# Side-chain changes in a minibinder against a *Microvirga* restriction endonuclease

A phenylalanine near the end of an alanine-rich helix was the most distinctive residue of the site studied here, on a restriction endonuclease from *Microvirga* sp. VF16.

The target sequence, possibly a single domain, was: MTGREFELYCRDILQEAGWRAALTPGSGDQGADIIAEKEDRRVVIQCKFYNGTVGNKAVQEAYAAAAFQDAPYAVVVTNSVFTKSAHQLAHKNGVLLMHHSDLPRLELIVTSGAGSR

The 72-residue starting binder was: DEETAKELLKEADKLIKEIAKKSPKAGKFFERKFNKFLEAFSIDDDDDDDLDNLANIVNIFAKYMKKWLKQN

Predicted starting complex, target first:
Amino acid sequence: MTGREFELYCRDILQEAGWRAALTPGSGDQGADIIAEKEDRRVVIQCKFYNGTVGNKAVQEAYAAAAFQDAPYAVVVTNSVFTKSAHQLAHKNGVLLMHHSDLPRLELIVTSGAGSR
Amino acid sequence: DEETAKELLKEADKLIKEIAKKSPKAGKFFERKFNKFLEAFSIDDDDDDDLDNLANIVNIFAKYMKKWLKQN
């Protein structure tokens, strides 16, 4: 599976869960791989298909993309795991880190997270 | 990497000024976003290499500014 195929896979999961999800043209056009909308919520998603761990750069990319999209939610989705540093940085800056298996629950995660923070 | 980060900061500043020449409103927008981004990922993060993080931040932001300049 390629990184592009992973993006399509993630988009399809979000669409099945009721999101209006679209891939952005090319990498980094608006900084996000997927923009997902449901009701009033915009979520900017970075997809990282990788054989190793996902680090700080992915968190920073997602944060920046959400800022420029005026989206309240920034997410990094991977098939792998995140470094300890990435977890700490994401927690500090409000970036959501997810495994692709968590994507069907995205609405629940953003709704309950937004309410408690 | 310290010299690279400093050079990227100078490039980011140049890009903000270049944008401001074309649109003062856009220049102010990018300056605010850049400063907020630097604050969010600044040197008080003890768990990581702050210089590598800074280089990532500046490189990401310069990419957005260069895109704006190509479109305008």

All structures and outcomes were computational predictions, which may not correspond to real binding.

Initially, binder Phe29, Phe30, Lys33, Phe61 and Tyr64, from helices 2 and 3, gathered around that phenylalanine, target Phe68. Binder Phe37 and Ala40 lay against target Tyr63, while binder Asn53, Asn56, Ile57 and Ile60 met target Gln60. Each mutant carried two changes and was compared with the incumbent, the best design so far. Changes were carried forward only when the mutant became the incumbent. Below, residues belong to the binder unless assigned to the target.

## 1. Phe29His and Met65Leu

Phe29, in helix 2, rested on target Phe68, whereas Met65, in helix 3, had no steady partner. Applied to the starting design, Phe29His and Met65Leu were predicted to favor binding, and the mutant became the incumbent. The binder shifted, with Leu65 reaching target Phe68 and His29 grazing target Asp70. Leucine may have replaced the nonpolar contact surrendered at position 29, although neither change was tested alone.

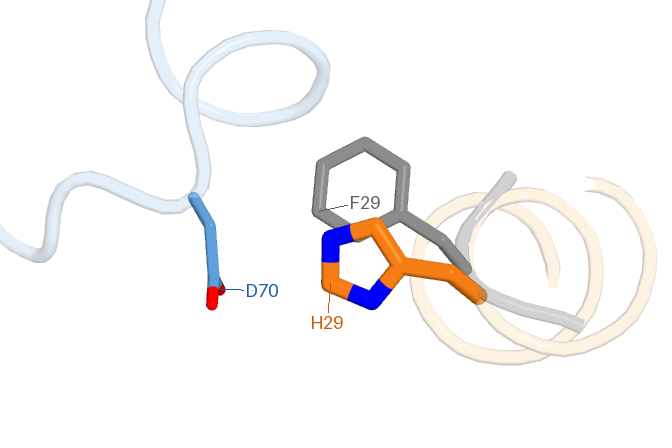
Phe29His near target Asp70, with the old binder laid onto the new pose (old side chain gray, new orange, target residues blue). Dashes in these pictures mark polar contacts in a single prediction; the description keeps to bonds found in a majority of the models.

## 2. Lys33Asn and Tyr64Arg

Lys33 hydrogen-bonded to the backbone of target Phe68 and touched target Asp70; Tyr64 covered target Gly31, Ala64, Ala65 and Phe68. Against Lys33Asn with Tyr64Arg, the incumbent was predicted to be by far the better binder. The mutant could not be placed reliably. A charged arginine plausibly suited the largely nonpolar patch poorly, but Lys33Asn could also have contributed.

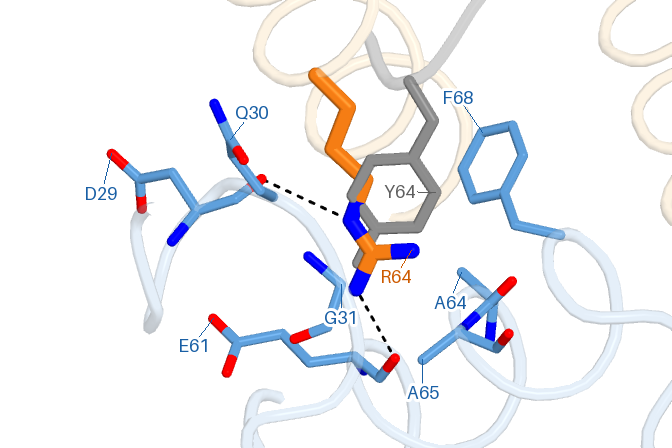
Tyr64Arg beside target Gly31, Ala64, Ala65 and Phe68.

## 3. Phe37Met and Ile60Ala

Phe37 lay against target Tyr63 and Ala67, and Ile60 against target Gln60, Glu61 and Ala64. Carrying Phe37Met and Ile60Ala, the binder was severely impaired in predicted binding relative to the incumbent. No dependable complex emerged. Alanine probably left a gap against the target helix, though the methionine's share was unknown.

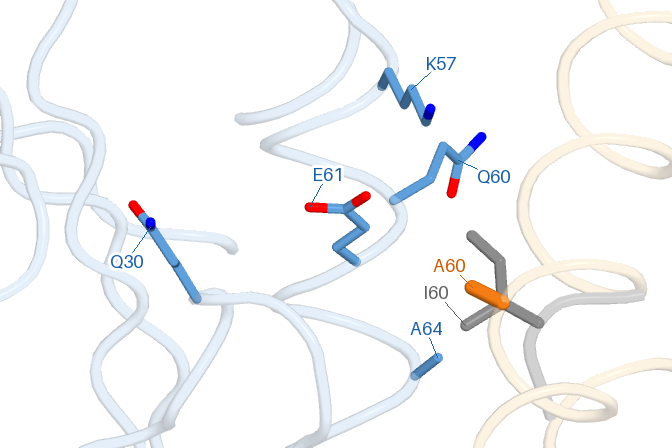
Ile60Ala facing target Gln60, Glu61 and Ala64.

## 4. Phe37Leu and Lys63Arg

Phe37 contacted target Tyr63 and Ala67, while Lys63, in helix 3, made no lasting contact. Phe37Leu and Lys63Arg were evaluated together, and the predicted effect was favorable, making this mutant the incumbent. Leu37 kept both contacts and added a backbone hydrogen bond to target Tyr63, suggesting that a ring was unnecessary there. However, Arg63 approached the like-charged target Lys57, and Phe41 and Ser42 lost packing, so the contacts explained the gain only partly.

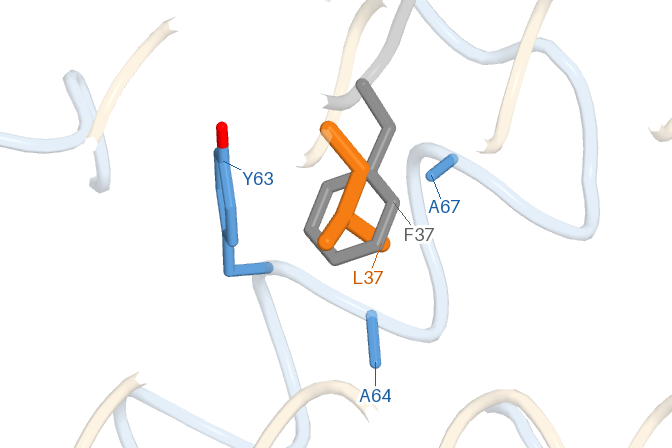
Phe37Leu beside target Tyr63, Ala64 and Ala67.

## 5. Phe61Ala and Lys67Gln

In helix 3, Phe61 sat on target Ala67 and Phe68, and Lys67 brushed target Asp29. Engineered into the incumbent, Phe61Ala and Lys67Gln greatly loosened modelled binding. Ala61 reached only target Phe68, and Gln67 had no steady partner. The binder moved, breaking the salt bridge from Asp50 to target Lys92, perhaps because a methyl group could not fill the space the ring had occupied.

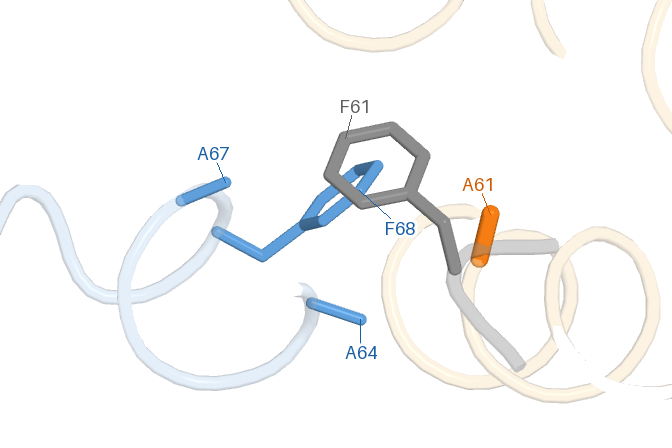
Phe61Ala opposite target Ala64, Ala67 and Phe68.

## 6. Phe61Ile and Arg63Leu

Phe61Ile replaced the ring on target Ala67 and Phe68, and Arg63Leu removed the positive charge near target Lys57. Applied to the incumbent, the pair was predicted to disfavor binding strongly. The binder's position became uncertain. Any relief of repulsion was apparently outweighed, possibly because branched isoleucine could not reproduce a flat aromatic face.

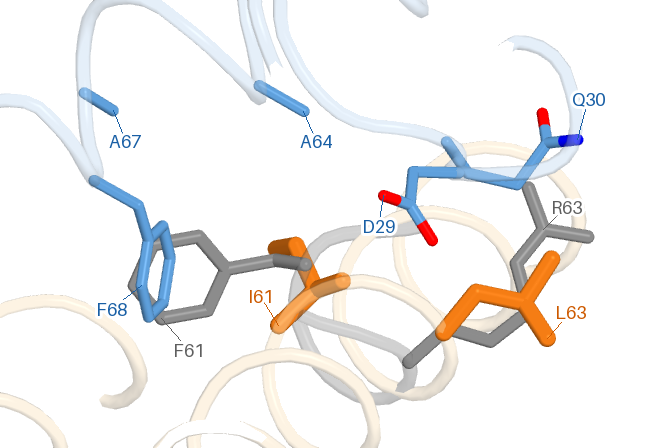
Phe61Ile and Arg63Leu with target Asp29, Gln30, Ala64, Ala67 and Phe68.

## 7. Asn56Asp and Ile57Val

In helix 3, Asn56 hydrogen-bonded to target Gln60, and Ile57 leaned on target Gln60 and Tyr63. Set against Asn56Asp with Ile57Val, the incumbent was expected to remain the better binder. Val57 retained both partners, but Asp56 scarcely reached target Gln60. The lost hydrogen bond was a plausible cause, since aspartate lacks the amide donor, although the smaller valine may also have fitted less closely.

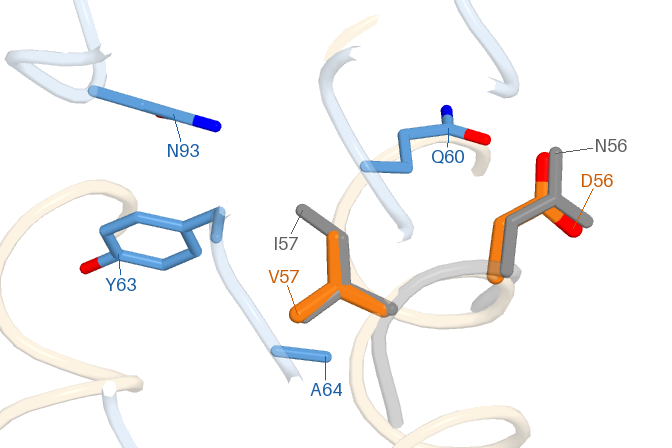
Asn56Asp and Ile57Val near target Gln60 and Tyr63.

## 8. Phe30Tyr and Leu65Arg

Phe30 and Leu65 met target Phe68 from helices 2 and 3, respectively. Carrying Phe30Tyr and Leu65Arg, the binder fell far below the incumbent in computed binding. No trustworthy arrangement was found. Both changes brought polar groups toward a hydrophobic ring, and the cost of burying either could have accounted for the loss.

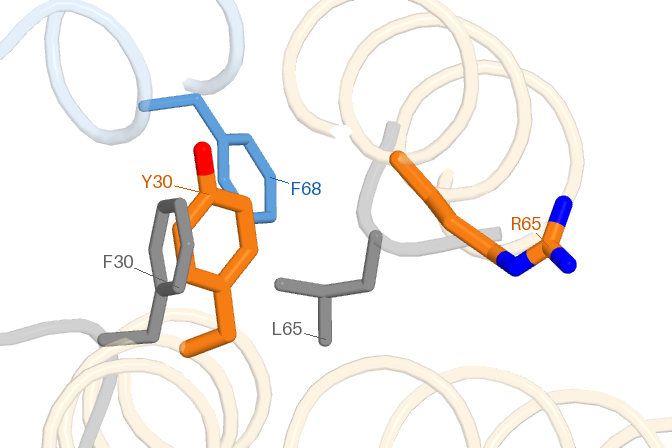
Phe30Tyr and Leu65Arg around target Phe68.

## 9. His29Arg and Ile60Trp

In the incumbent, His29 rested against target Asp70, and Ile60 against target Gln60, Glu61 and Ala64. His29Arg and Ile60Trp were assessed, and the prediction was strongly unfavorable. The interface could not be defined. Although arginine might have complemented the aspartate, tryptophan was probably too bulky for a position so close to the target helix.

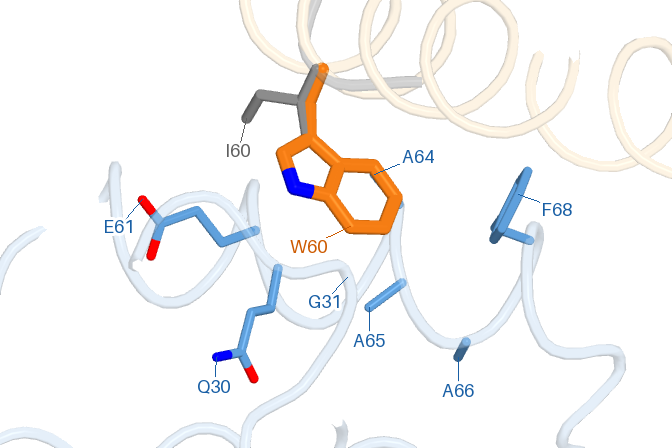
Ile60Trp, laid onto the incumbent's pose, near target Glu61, Ala64, Ala65 and Phe68.

## 10. Leu37Gln and Tyr64His

Leu37 contacted target Tyr63 and Ala67, while Tyr64 spanned target Gly31, Ala64, Ala65 and Phe68. Introduced into the incumbent, Leu37Gln and Tyr64His sharply weakened predicted binding. Gln37 kept the same neighbors, but His64 lay only on target Gln30 and Phe68. Uncovering the glycine and alanines seemed a likely cause, possibly compounded by greater polarity at position 37.

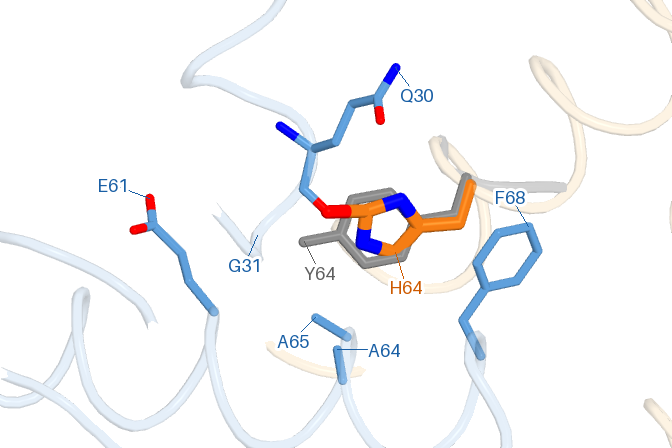
Tyr64His among target Gln30, Gly31, Ala64, Ala65 and Phe68.

## 11. Phe41Leu and Lys67Arg

Phe41, in the loop after helix 2, skimmed target Tyr63, Lys92 and Asn93, and Lys67 grazed target Asp29. Applied to the incumbent, Phe41Leu and Lys67Arg were predicted to be roughly neutral and were not retained. Leu41 settled on target Tyr63, Arg67 brushed target Asp29 and Gln30, and Asn53 left target Leu89. These small, peripheral differences may have cancelled.

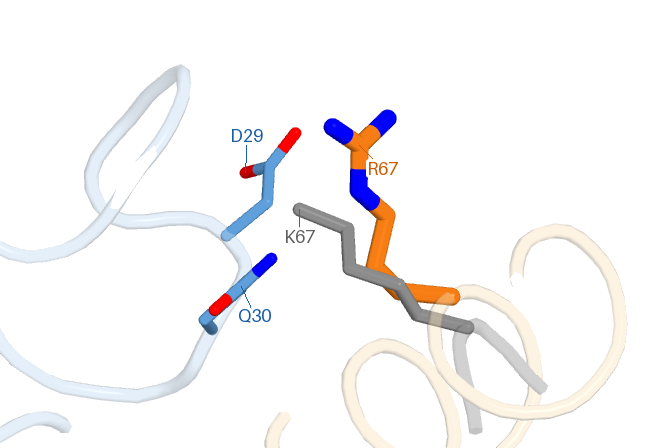
Lys67Arg near target Asp29 and Gln30.

## 12. Phe41Tyr and Phe61Met

Phe41 lightly touched target Tyr63, Lys92 and Asn93, while Phe61 pressed on target Ala67 and Phe68. Compared with Phe41Tyr plus Phe61Met, the incumbent was predicted to be the better binder. Tyr41 met target Lys92 and hydrogen-bonded to target Asn93, but Met61 kept only target Ala67, and Leu65 also lost target Phe68. Reduced packing around that ring probably outweighed the loop's new contacts.

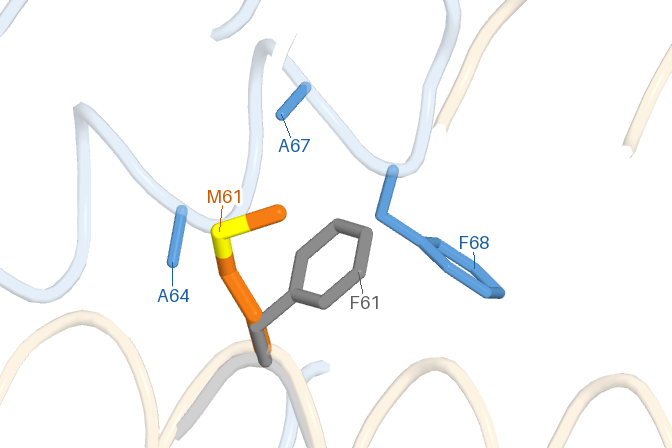
Phe61Met facing target Ala64, Ala67 and Phe68.

## 13. Arg32Glu and Ile57Tyr

Arg32, in helix 2, had no persistent contact, whereas Ile57 lay on target Gln60 and Tyr63. Carrying Arg32Glu and Ile57Tyr, the binder was greatly impaired in modelled binding relative to the incumbent. Its placement was unresolved. Tyrosine may have crowded the target helix, and glutamate may have been repelled by target Asp70.

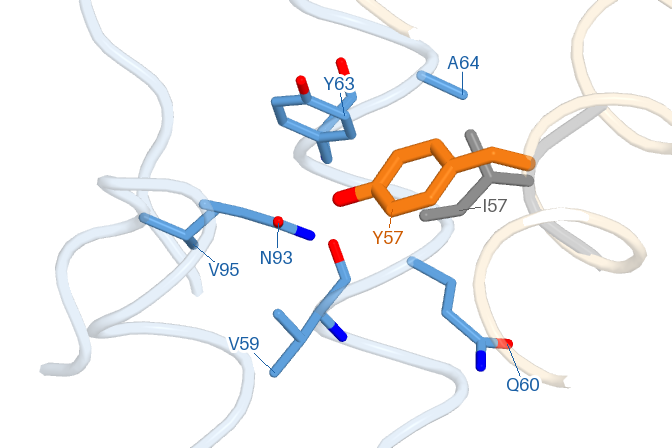
Ile57Tyr, laid onto the incumbent's pose, beside target Gln60, Tyr63 and Asn93.

## 14. Phe61Trp and Lys67Asp

Phe61 covered target Ala67 and Phe68, and Lys67 just reached target Asp29. Phe61Trp and Lys67Asp were evaluated, and the computed effect was favorable, so the mutant became the incumbent. Trp61 kept both partners and added packing and a hydrogen bond to the backbone of target Ala64, while Asp67 remained marginal. Phe41 engaged target Tyr63 and Leu89, and Arg63 left target Lys57, although Tyr64 and Leu65 lost some packing. The indole's hydrogen bond or reduced repulsion could each have helped.

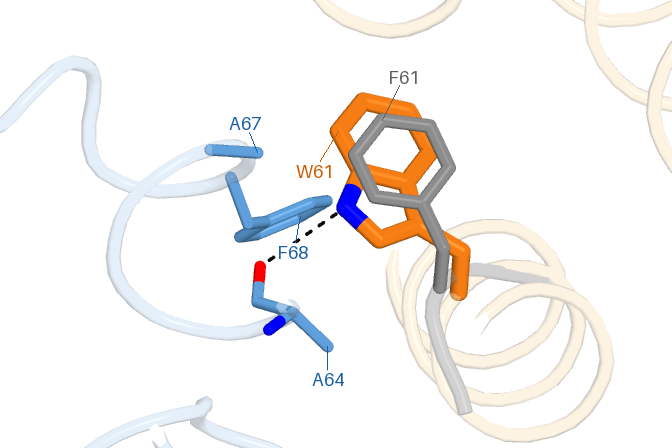
Phe61Trp against target Ala64, Ala67 and Phe68.

## 15. Ile60Ala and Trp61Phe

Ile60 contacted target Gln60, Glu61 and Ala64, and Trp61 engaged target Ala64, Ala67 and Phe68. Engineered into the incumbent, Ile60Ala and Trp61Phe drastically loosened predicted binding. No reliable complex was obtained. Because earlier incumbents had accommodated Phe61, and mutant 3 had also carried Ile60Ala, the shortened isoleucine was the likelier cause.

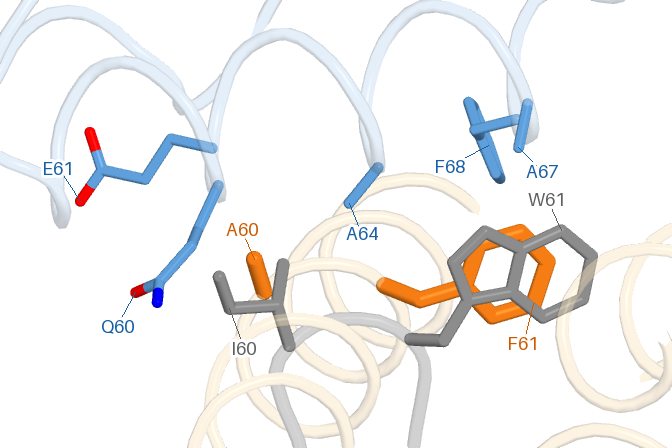
Ile60Ala and Trp61Phe along target Gln60, Glu61, Ala64, Ala67 and Phe68.

## 16. Leu37Met and Tyr64Arg

Leu37 rested on target Tyr63 and Ala67; Tyr64 covered target Gly31, Ala64 and Phe68 and now hydrogen-bonded to the glycine's backbone. Applied to the incumbent, Leu37Met and Tyr64Arg were expected to disfavor binding heavily. The mutant found no convincing position. Arginine again seemed ill suited to the patch, but both new residues had appeared in earlier losses, and their effects could not be separated.

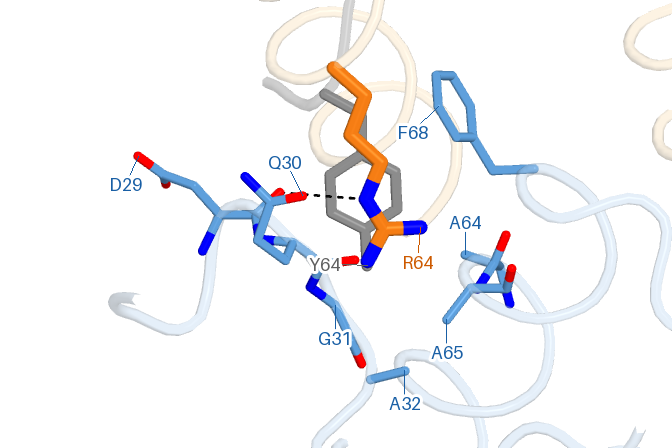
Tyr64Arg near target Gly31, Ala64 and Phe68.

## 17. Ser42Pro and Tyr64His

Ser42, in the loop, touched target Lys92 and made a backbone hydrogen bond to target Asn93; Tyr64 bridged target Gly31, Ala64 and Phe68. Against Ser42Pro with Tyr64His, the incumbent was predicted to bind far better. His64 gained target Gln30 but lost target Ala64 and the hydrogen bond. Pro42 only skimmed the serine's partners, and Leu37 and Phe41 lost backbone hydrogen bonds to target Tyr63. Either the smaller ring or a loop constrained by proline could have been responsible.

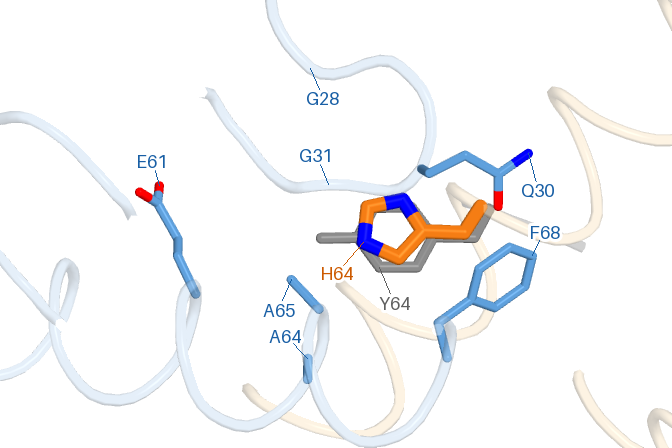
Tyr64His beside target Gln30, Gly31, Ala64 and Phe68.

## 18. Asp44Asn and Tyr64Phe

Asp44, in the loop, formed a salt bridge with target Lys92, and Tyr64 hydrogen-bonded to target Gly31. Carrying Asp44Asn and Tyr64Phe, the binder was predicted to be much weaker than the incumbent. Phe64 still covered the patch but lacked the hydrogen bond, and Asn44 hardly reached target Lys92. The backbone bonds to target Tyr63 also disappeared. Ring packing alone therefore seemed insufficient, with the hydroxyl, the loop's charge or both mattering.

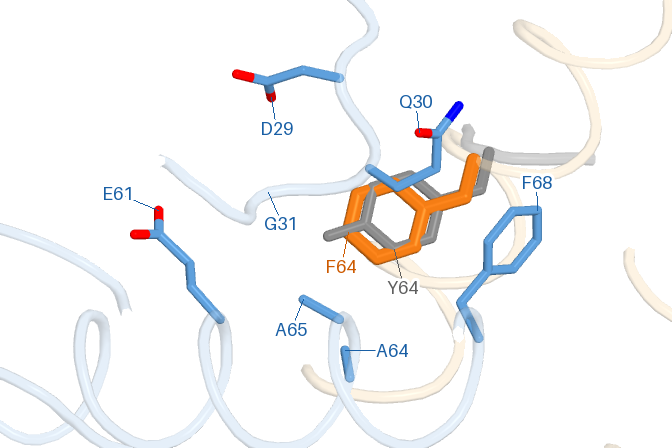
Tyr64Phe over target Gln30, Gly31, Ala64, Ala65 and Phe68.

## 19. Lys33Asn and Trp61Phe

Lys33 touched target Asp70 and hydrogen-bonded to the backbone of target Phe68, while Trp61 bonded to that of target Ala64. Engineered into the incumbent, Lys33Asn and Trp61Phe tightened predicted binding, and both were retained. Asn33 hydrogen-bonded to target Asp70 and the backbone of target Ala67. Phe61 lay on target Ala67 and Phe68, and Ala40 engaged target Lys92 and Asn93. The short amide may have more than compensated for the lost indole bond, which also pointed to Tyr64Arg as the main liability in mutant 2.

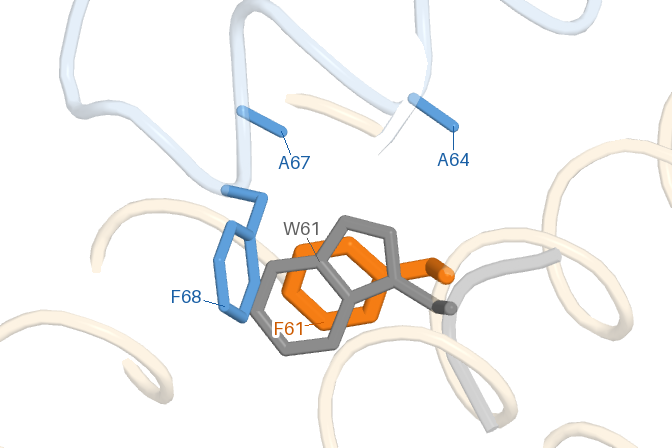
Trp61Phe beside target Ala64, Ala67 and Phe68.

## The final design and the preferences of the site

Mutant 19 was the best design overall and was predicted to bind far better than the start. It carried Phe29His, Lys33Asn, Phe37Leu, Lys63Arg, Met65Leu and Lys67Asp, and its interface was modelled with confidence.

Its sequence was: DEETAKELLKEADKLIKEIAKKSPKAGKHFERNFNKLLEAFSIDDDDDDDLDNLANIVNIFARYLKDWLKQN

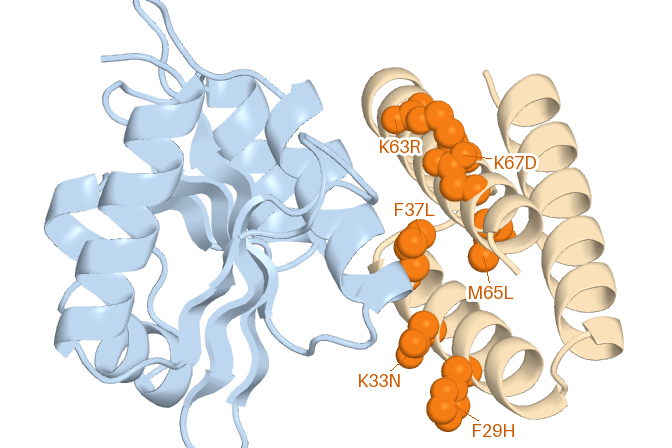
The final complex, with the target pale blue, the binder pale orange and side chains differing from the start as orange spheres.

Because changes came in pairs, preferences at single positions remained inferences. The predictions favored a hydrophobic enclosure for target Phe68, finally built from Phe30, Phe61, Tyr64, Leu65 and Trp68. Position 61 suited an aromatic ring, either phenylalanine or tryptophan. Tyrosine was preferred at 64, over the target's glycine and alanines, and every mutant replacing it fared far worse. Along the target helix, medium-sized aliphatic side chains were favored: leucine at 37 and isoleucine at 57 and 60.

Around this core, the predictions favored complementary polar groups. Arg32 and Asn33 met target Asp70, the amides of Asn53 and Asn56 met target Gln60, and Asp46 and Asp50 paired with target Lys92. Positions 41 and 67 appeared more tolerant. The predictions argued against shrinking or greatly enlarging Ile60, placing a bulky ring at 57, removing the ring at 61, or bringing arginine against target Phe68 from 64 or 65.